Researcher: A bulky tryptophan sits in a loop near the C terminus of our target, an SsgA family sporulation and cell division regulator from Streptomyces. The binder is a 92-residue minibinder.

Target: MATFSDGSLPDQRSTTRRVIAHQVREDTRIPVTTTLRYDSRDPYAVGFVFHVAPGADVVWYVDRGMLHAGVDAPAGTGDVRVSPSPGGEVLLDLDRDGHRALIAVDRGPLVKLLRKSYALVPLGGESAHLDWTAVTDALAS

Starting binder: MSRRKRPAAGMKLVKMKMLKAFREKIEEMLEKWSKEELERAEENLEELIRDHEEEVRENPDRDADEERSFIIMGEALEVVGEVLEKKLKEKE

The predicted pose of the binder on its target:
């Protein structure tokens, strides 16, 4: 690419990807526009922003390491579980206070976001990207 | 202005990993500190936590970043107390 439009430089601290996910209910699949995001300032978390209606976003954070494992084999316990499914999808089983949702996300875009996140913060290297300075300054004051 | 109507979910494992990383880093650092430095740190953290609690009462619509800072301050105070207790027992 020889030229950029004005103001189009990428944010070097985060990466996002917009996808169409599907909420799975009994034999119904409801499309949900979804933003996947990773920000190096929260290095353990991958955000899933489900745009369920105008002005009505539902946000879930999934541990990146668990998501990395869950793309290829069932991972997680408790409120977030991740597993592969036939047809090239990854299933998110999300439970908030007994309210469960099953969300299918295409594997390809998810893996691409994860790979971009590894360029920002290596998997396993998350702690080096947490800024403890304010706390350590308070400790030494 | 885009405001979330509900708090973000799925944070349990993320918070646990963040706190574990923080605790490991801080314990290693604080084990090298003197008793006097640890006592000063304890007083500083207690004051910061009190100030934060006052701010929360006065402004209950705080965002998630402020809540994370409060959780980290509480963990730091806990670690300082543990290291200080260990050093006091070693005098015996």

Modeller: All structures and binding effects here are computed predictions, not measurements. That tryptophan, target Trp132, meets binder Phe22, Lys25 and Ile72. The binder's N-terminal loop pairs with the target strand carrying Val59 and Tyr61. We compare each binder variant with the reference, the best design so far.

Researcher: Do F22D, K25R, A41I and I72M weaken or strengthen binding?

Modeller: They weaken predicted binding greatly, and no reliable pose emerges. All three residues that packed against target Trp132 change, as does Ala41, which touched target Leu139. Aspartate plausibly suits that hydrophobic surface poorly, but the mutations aren't separated.

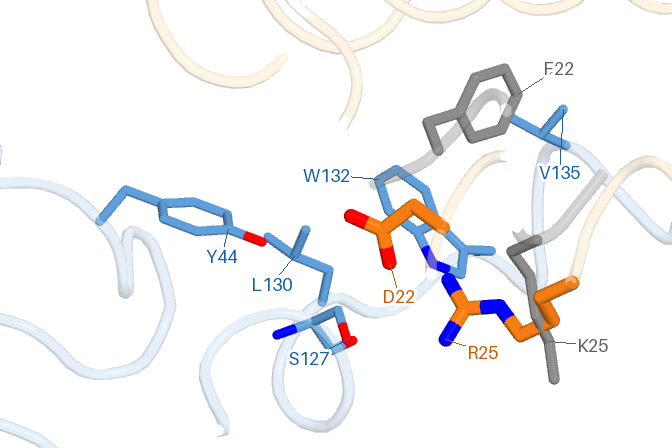
F22D and K25R overlaid on the reference pose near target Trp132 and Val135, with old side chains gray, new ones orange and target residues blue. Each close-up shows one of several predicted models, with close polar atoms joined by dashes; some don't hold up in repeat predictions, and the text doesn't count them.

Researcher: What is the expected outcome of K17R and F22I?

Modeller: Likely comparable to the reference, which stays. In helix 1, Arg17 keeps lysine's salt bridge to target Asp63 and its packing against Tyr44. Binder Ile22 still meets target Trp132, trading Val135 for Leu130. Preserving charge and hydrophobicity seems sufficient here.

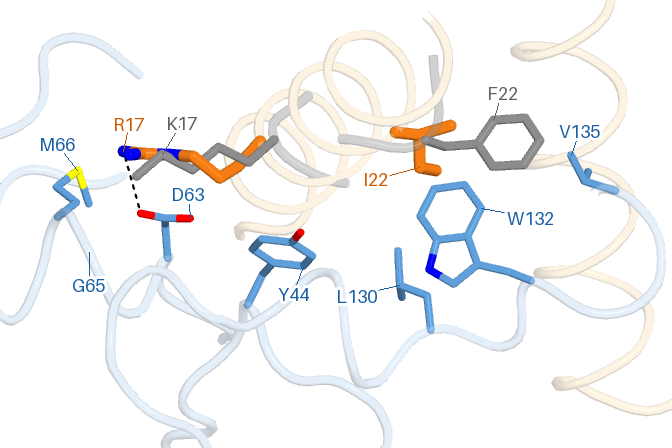
K17R and F22I with target Tyr44, Asp63, Leu130, Trp132 and Val135.

Researcher: Do K17R and H52L strengthen binding?

Modeller: No, predicted binding stays about the same, so the reference stands. Arginine again pairs with target Asp63, while position 52 in helix 2 has no lasting target contact as either residue.

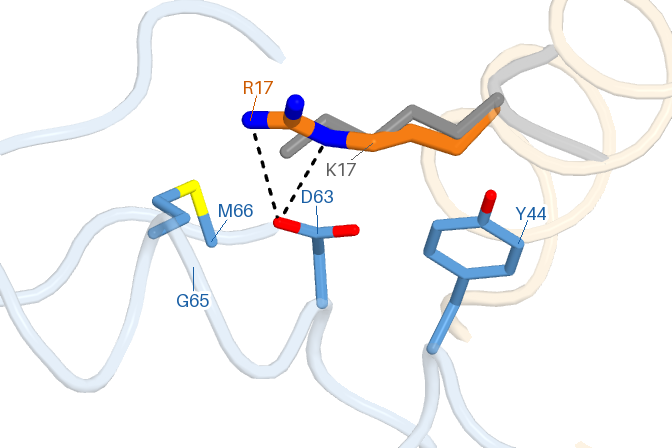
K17R with target Tyr44 and Asp63.

Researcher: Should I worry about A9V, V14S, M18I and R68Y?

Modeller: Yes, binding is predicted to worsen, with no dependable pose. Binder Ala9 paired with the target strand, Val14 and Met18 lay against target Tyr44, and Arg68 bridged to target Asp42. Tyrosine removes that positive charge and serine offers less hydrophobic surface; either could contribute.

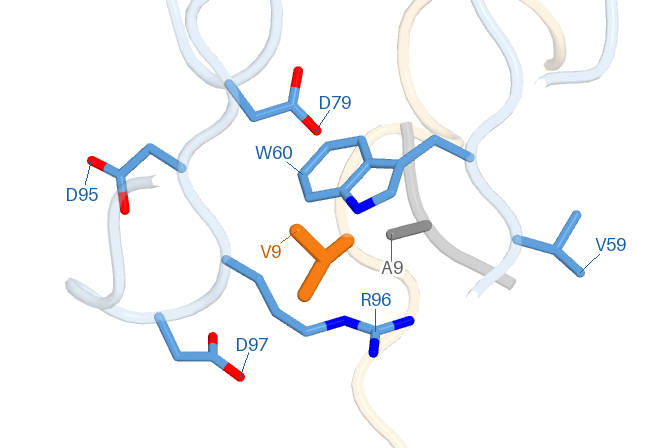
A9V overlaid on the reference pose near target Val59, Trp60 and Arg96.

Researcher: Briefly, what should M11G, K12E, L30F and H52L do?

Modeller: They are expected to enhance binding, and all enter the reference. Loop residue Met11 packed against target Tyr61; Gly11 instead hydrogen-bonds to it backbone to backbone, perhaps helped by glycine's flexibility. In helix 1, the larger Phe30 rests on target Leu139, which leucine only grazed. Binder Leu52 still lacks steady contact. The gain comes despite Glu12 sitting near like-charged target Asp79, and no single mutation can be credited.

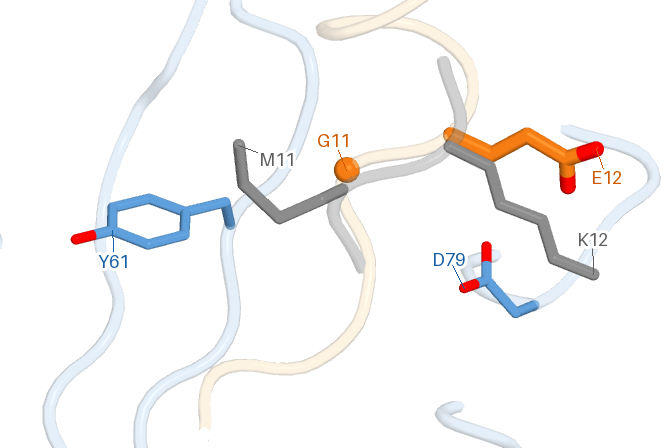
M11G and K12E with target Tyr61 and Asp79.

Researcher: Do L13R, A21L, F22M and A76L weaken or strengthen binding?

Modeller: They weaken it sharply in the prediction, leaving the pose uncertain. Arg13 puts charge where leucine touched target Asp63 and Met66, and Met22 removes a ring from beside target Trp132. The new leucines may crowd spaces that alanines occupied near target Tyr44 and Leu139.

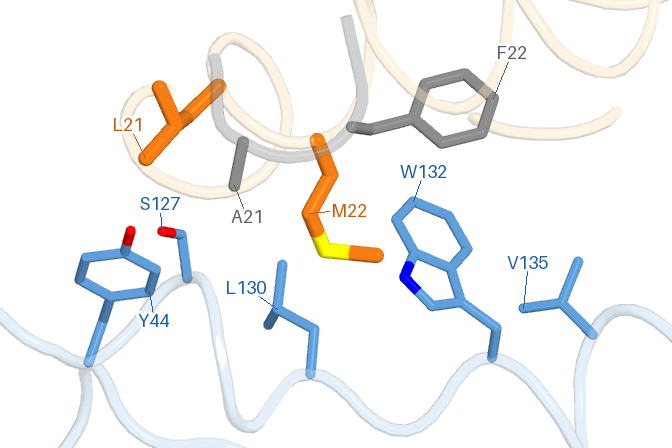
F22M and A21L with target Tyr44, Leu130 and Trp132.

Researcher: How should K17M and R68H compare with the reference?

Modeller: Binding is likely much impaired, and the binder can't be placed reliably. Methionine resembles lysine in length but cannot form its salt bridge to target Asp63. Binder Arg68 only brushes target Asp42 in this reference, so I suspect position 17 more.

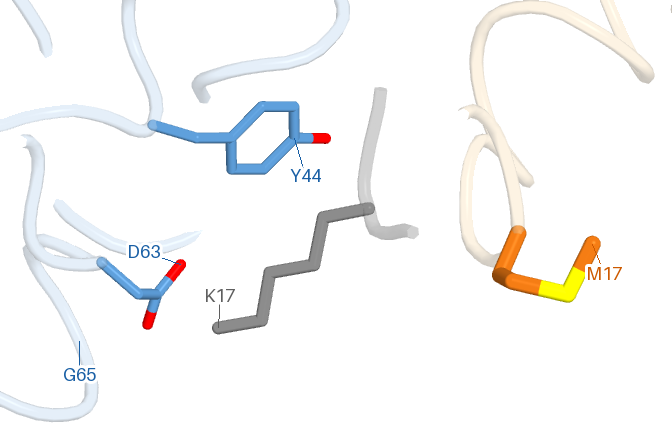
K17M overlaid on the reference pose near target Tyr44 and Asp63.

Researcher: Do G11F, V14A, K25E and W33F strengthen binding?

Modeller: No, modelled binding gets weaker. Binder Phe11 exchanges the backbone bond to target Tyr61 for packing. Phe33 hardly reaches target Leu139, where tryptophan covered both Leu139 and Ala140. Binder Ala14 and Glu25 keep their partners, so the two loop changes are plausible causes.

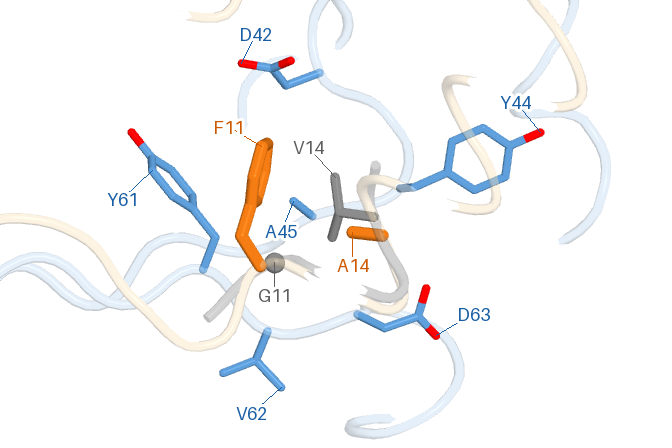
V14A and G11F with target Tyr44, Ala45, Tyr61 and Asp63.

Researcher: Should I worry about S2A, P7V, K25Q and W33F?

Modeller: No, predicted binding improves greatly, and this becomes the reference. Binder Pro7 had a backbone hydrogen bond to target Arg96; Val7 instead bonds to the backbone of target Asp57 and Val59. Valine has the amide hydrogen proline lacks, which may extend the strand pairing. Binder Arg6 also gains a salt bridge to target Asp57. Meanwhile Gln25 eases off target Trp132, Phe33 retains target Ala140, and Ala2 makes no steady contact. P7V is an attractive explanation, though it isn't isolated.

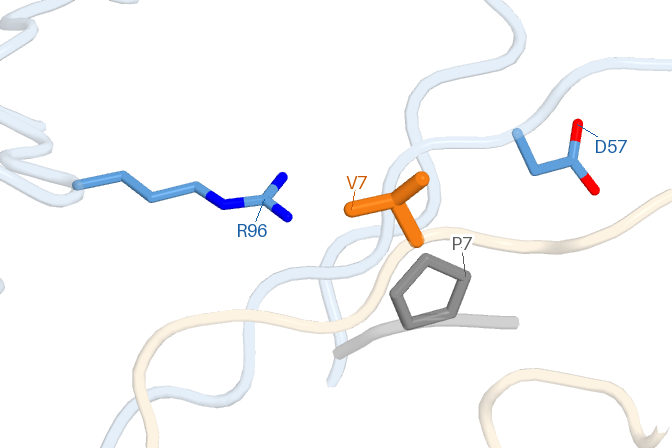
P7V with target Asp57 and Arg96.

Researcher: In short, what is expected from R4K, L13F, V14I and A21I?

Modeller: They are expected to diminish binding greatly. Binder Lys4 loses arginine's contact with target Gly55, and Ile14 leaves target Tyr44 for Tyr61 and Val62. Binder Phe13 keeps its partners and Ile21 remains peripheral, but Val7 loses its bond to target Asp57. Extra bulk on helix 1 may disturb the loop's seating.

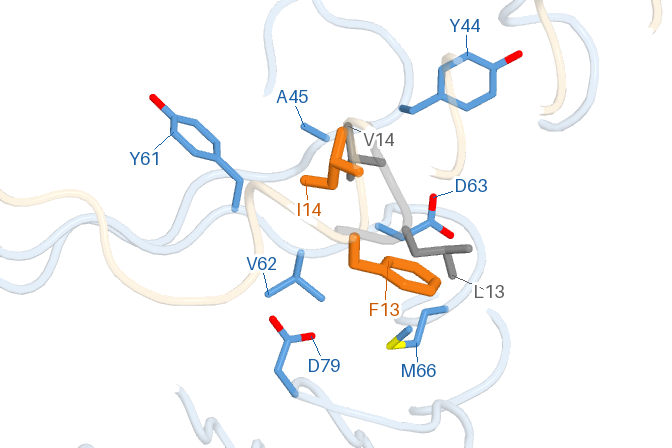
V14I and L13F with target Tyr44, Tyr61, Asp63 and Met66.

Researcher: Do R4N, G10Y, V14A and A41M weaken or strengthen binding?

Modeller: They weaken computed binding substantially. Binder Asn4 gains hydrogen bonds to target Ala56 and Asp57, Tyr10 bonds to target Asp42, and Met41 packs against target Leu139. Yet the binder shifts, and its Ala14 loses target Tyr44 and Ala45. The new contacts may come at the expense of overall fit.

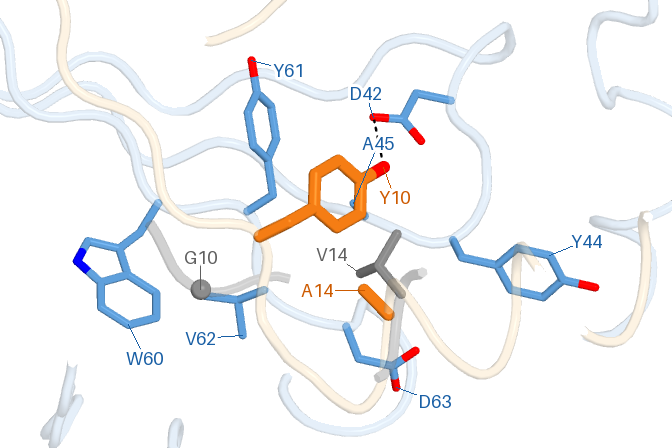
V14A and G10Y with target Asp42, Tyr44, Ala45 and Tyr61.

Researcher: What is the expected outcome of R68K and S69D?

Modeller: Likely far poorer than the reference. In helix 3, Arg68 bridged to target Asp42 and leaned on target Tyr61; Lys68 does neither here. Position 69 has no steady contact either way, but aspartate might divert the lysine or repel the acidic target surface.

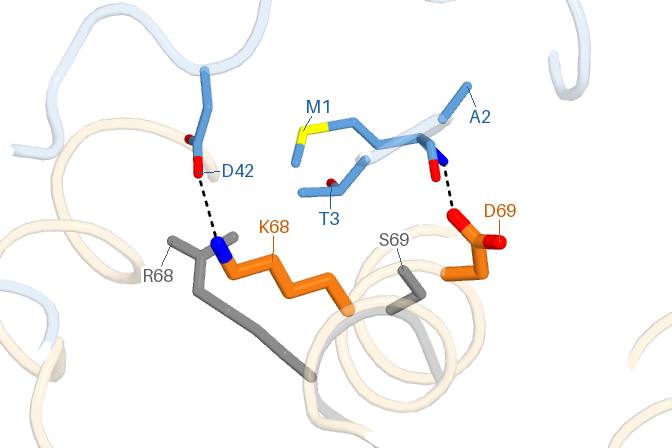
R68K and S69D near target Asp42, with the old binder overlaid on the new pose.

Researcher: Do A9V and M18F strengthen binding?

Modeller: No, predicted binding gets much weaker. Binder Val9 keeps the backbone bond to target Val59 but loses that to Tyr61. Binder Phe18 retains target Trp132 while giving up Tyr44 and Leu130. Branching and a rigid ring may fit less well than small alanine and flexible methionine.

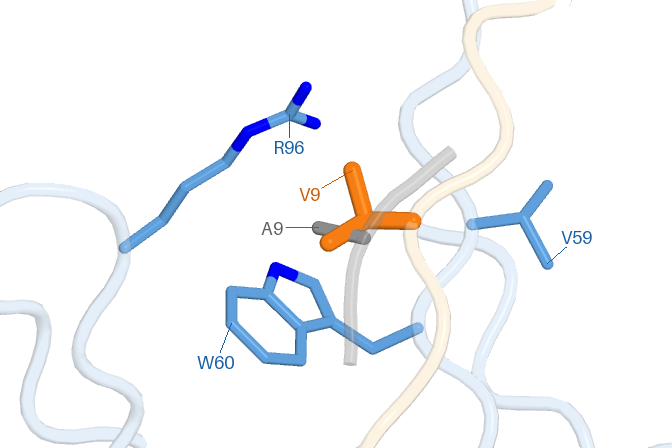
A9V with target Val59, Trp60 and Arg96.

Researcher: Should I worry about K17L and I72M?

Modeller: Yes, binding is predicted to worsen greatly, with no trustworthy pose. Leucine cannot replace lysine's charge beside target Asp63, while binder Ile72 only skimmed target Trp132. As with K17M, the missing salt bridge is the likelier cause.

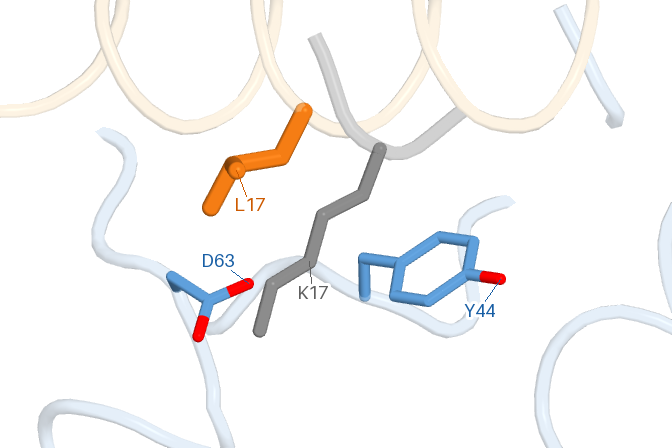
K17L overlaid on the reference pose near target Tyr44 and Asp63.

Researcher: Briefly, what should M29Y and L48M do?

Modeller: They are expected to diminish binding sharply. In helix 1, Met29 lay across target Thr136, Leu139 and Ala140; tyrosine holds none of them. In helix 2, Met48 keeps target Ala138 but loses Leu139. Shape seems to matter against this target helix, beyond hydrophobicity alone.

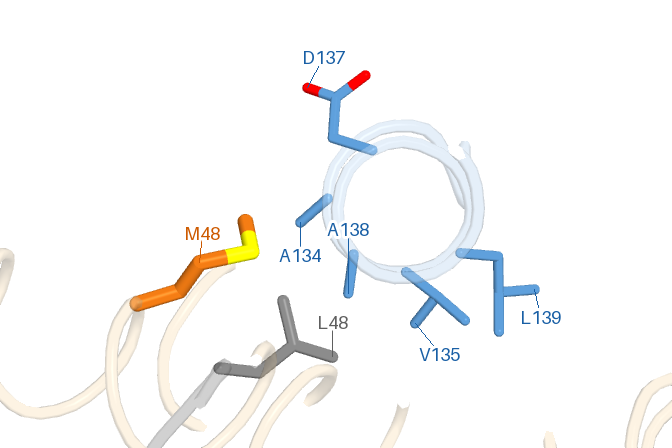
L48M with target Ala138 and Leu139.

Researcher: Do R68K and K91R weaken or strengthen binding?

Modeller: They strengthen predicted binding, and both join the reference. This time Lys68 preserves the salt bridge to target Asp42 and the packing against Tyr61, suggesting that S69D was the earlier problem, at least beside lysine. Binder Phe22 gains target Val135, and Ala64 gains target Val59. Position 91 has no steady target contact, so the mutated residues' own contacts don't explain the gain.

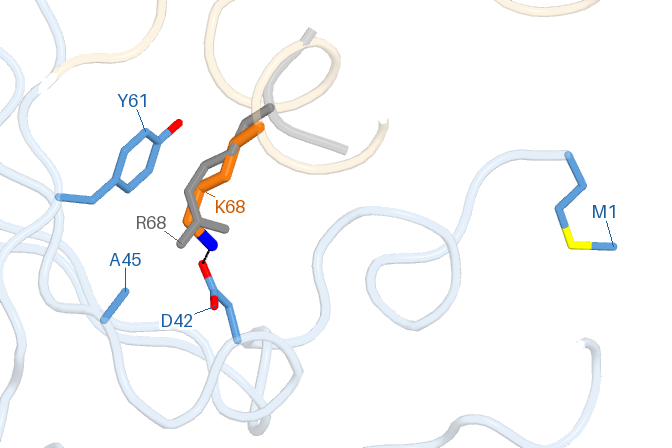
R68K with target Asp42, Ala45 and Tyr61.

Researcher: How should R3Y, A9S, K17A and K68L compare with the reference?

Modeller: Binding is likely severely impaired, and no convincing pose forms. Ala17 and Leu68 remove the charges that paired with target Asp63 and Asp42, a plausible cause. Ser9 also adds polarity where alanine met target Trp60, whereas binder Arg3 scarcely reached target Gly55.

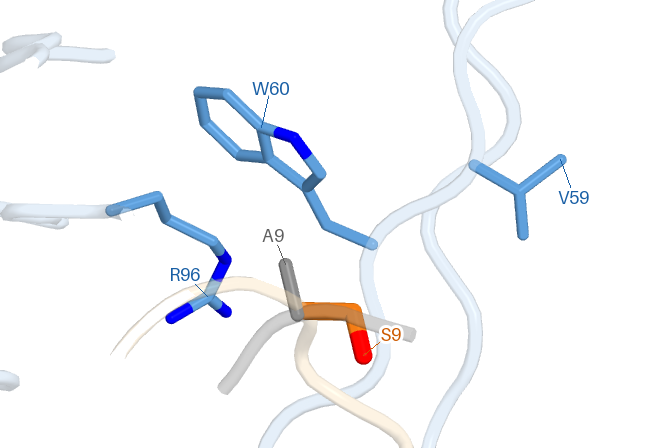
A9S with target Val59, Trp60 and Arg96.

Researcher: Which design is best overall?

Modeller: The one carrying S2A, P7V, M11G, K12E, K25Q, L30F, W33F, H52L, R68K and K91R. It is predicted to bind far better than the start, with a confidently modelled interface.

Final binder: MARRKRVAAGGELVKMKMLKAFREQIEEMFEKFSKEELERAEENLEELIRDLEEEVRENPDRDADEEKSFIIMGEALEVVGEVLEKKLKERE

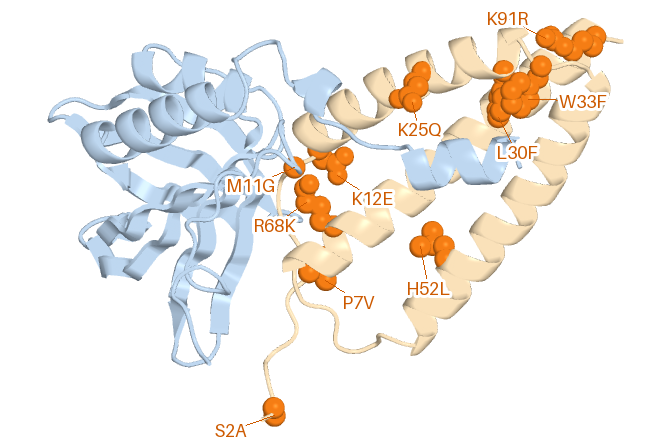
The final complex, with the target pale blue, the binder pale orange and side chains that differ from the start as orange spheres.

Researcher: What does this target want from a binder?

Modeller: The predictions favor backbone pairing with the target strand at Val59 and Tyr61, through small binder residues, Ala9 and Gly11. Valine appears preferable to proline at binder position 7, although its bonds aren't among the final design's steady contacts.

They also favor positive side chains at binder positions 17 and 68, facing target Asp63 and Asp42; lysine or arginine can make either bridge. Fitted hydrophobic residues supply much of the rest: binder Leu13 against target Met66, Val14 and Met18 against target Tyr44, Phe22 against target Trp132, and Met29 and Leu48 against target Leu139.

Because the mutations came in groups, the cautions are inferences. On the binder, the predictions argue against neutralizing position 17, placing aspartate at 22 or 69, and adding bulk at 9, 10, 21 or 29.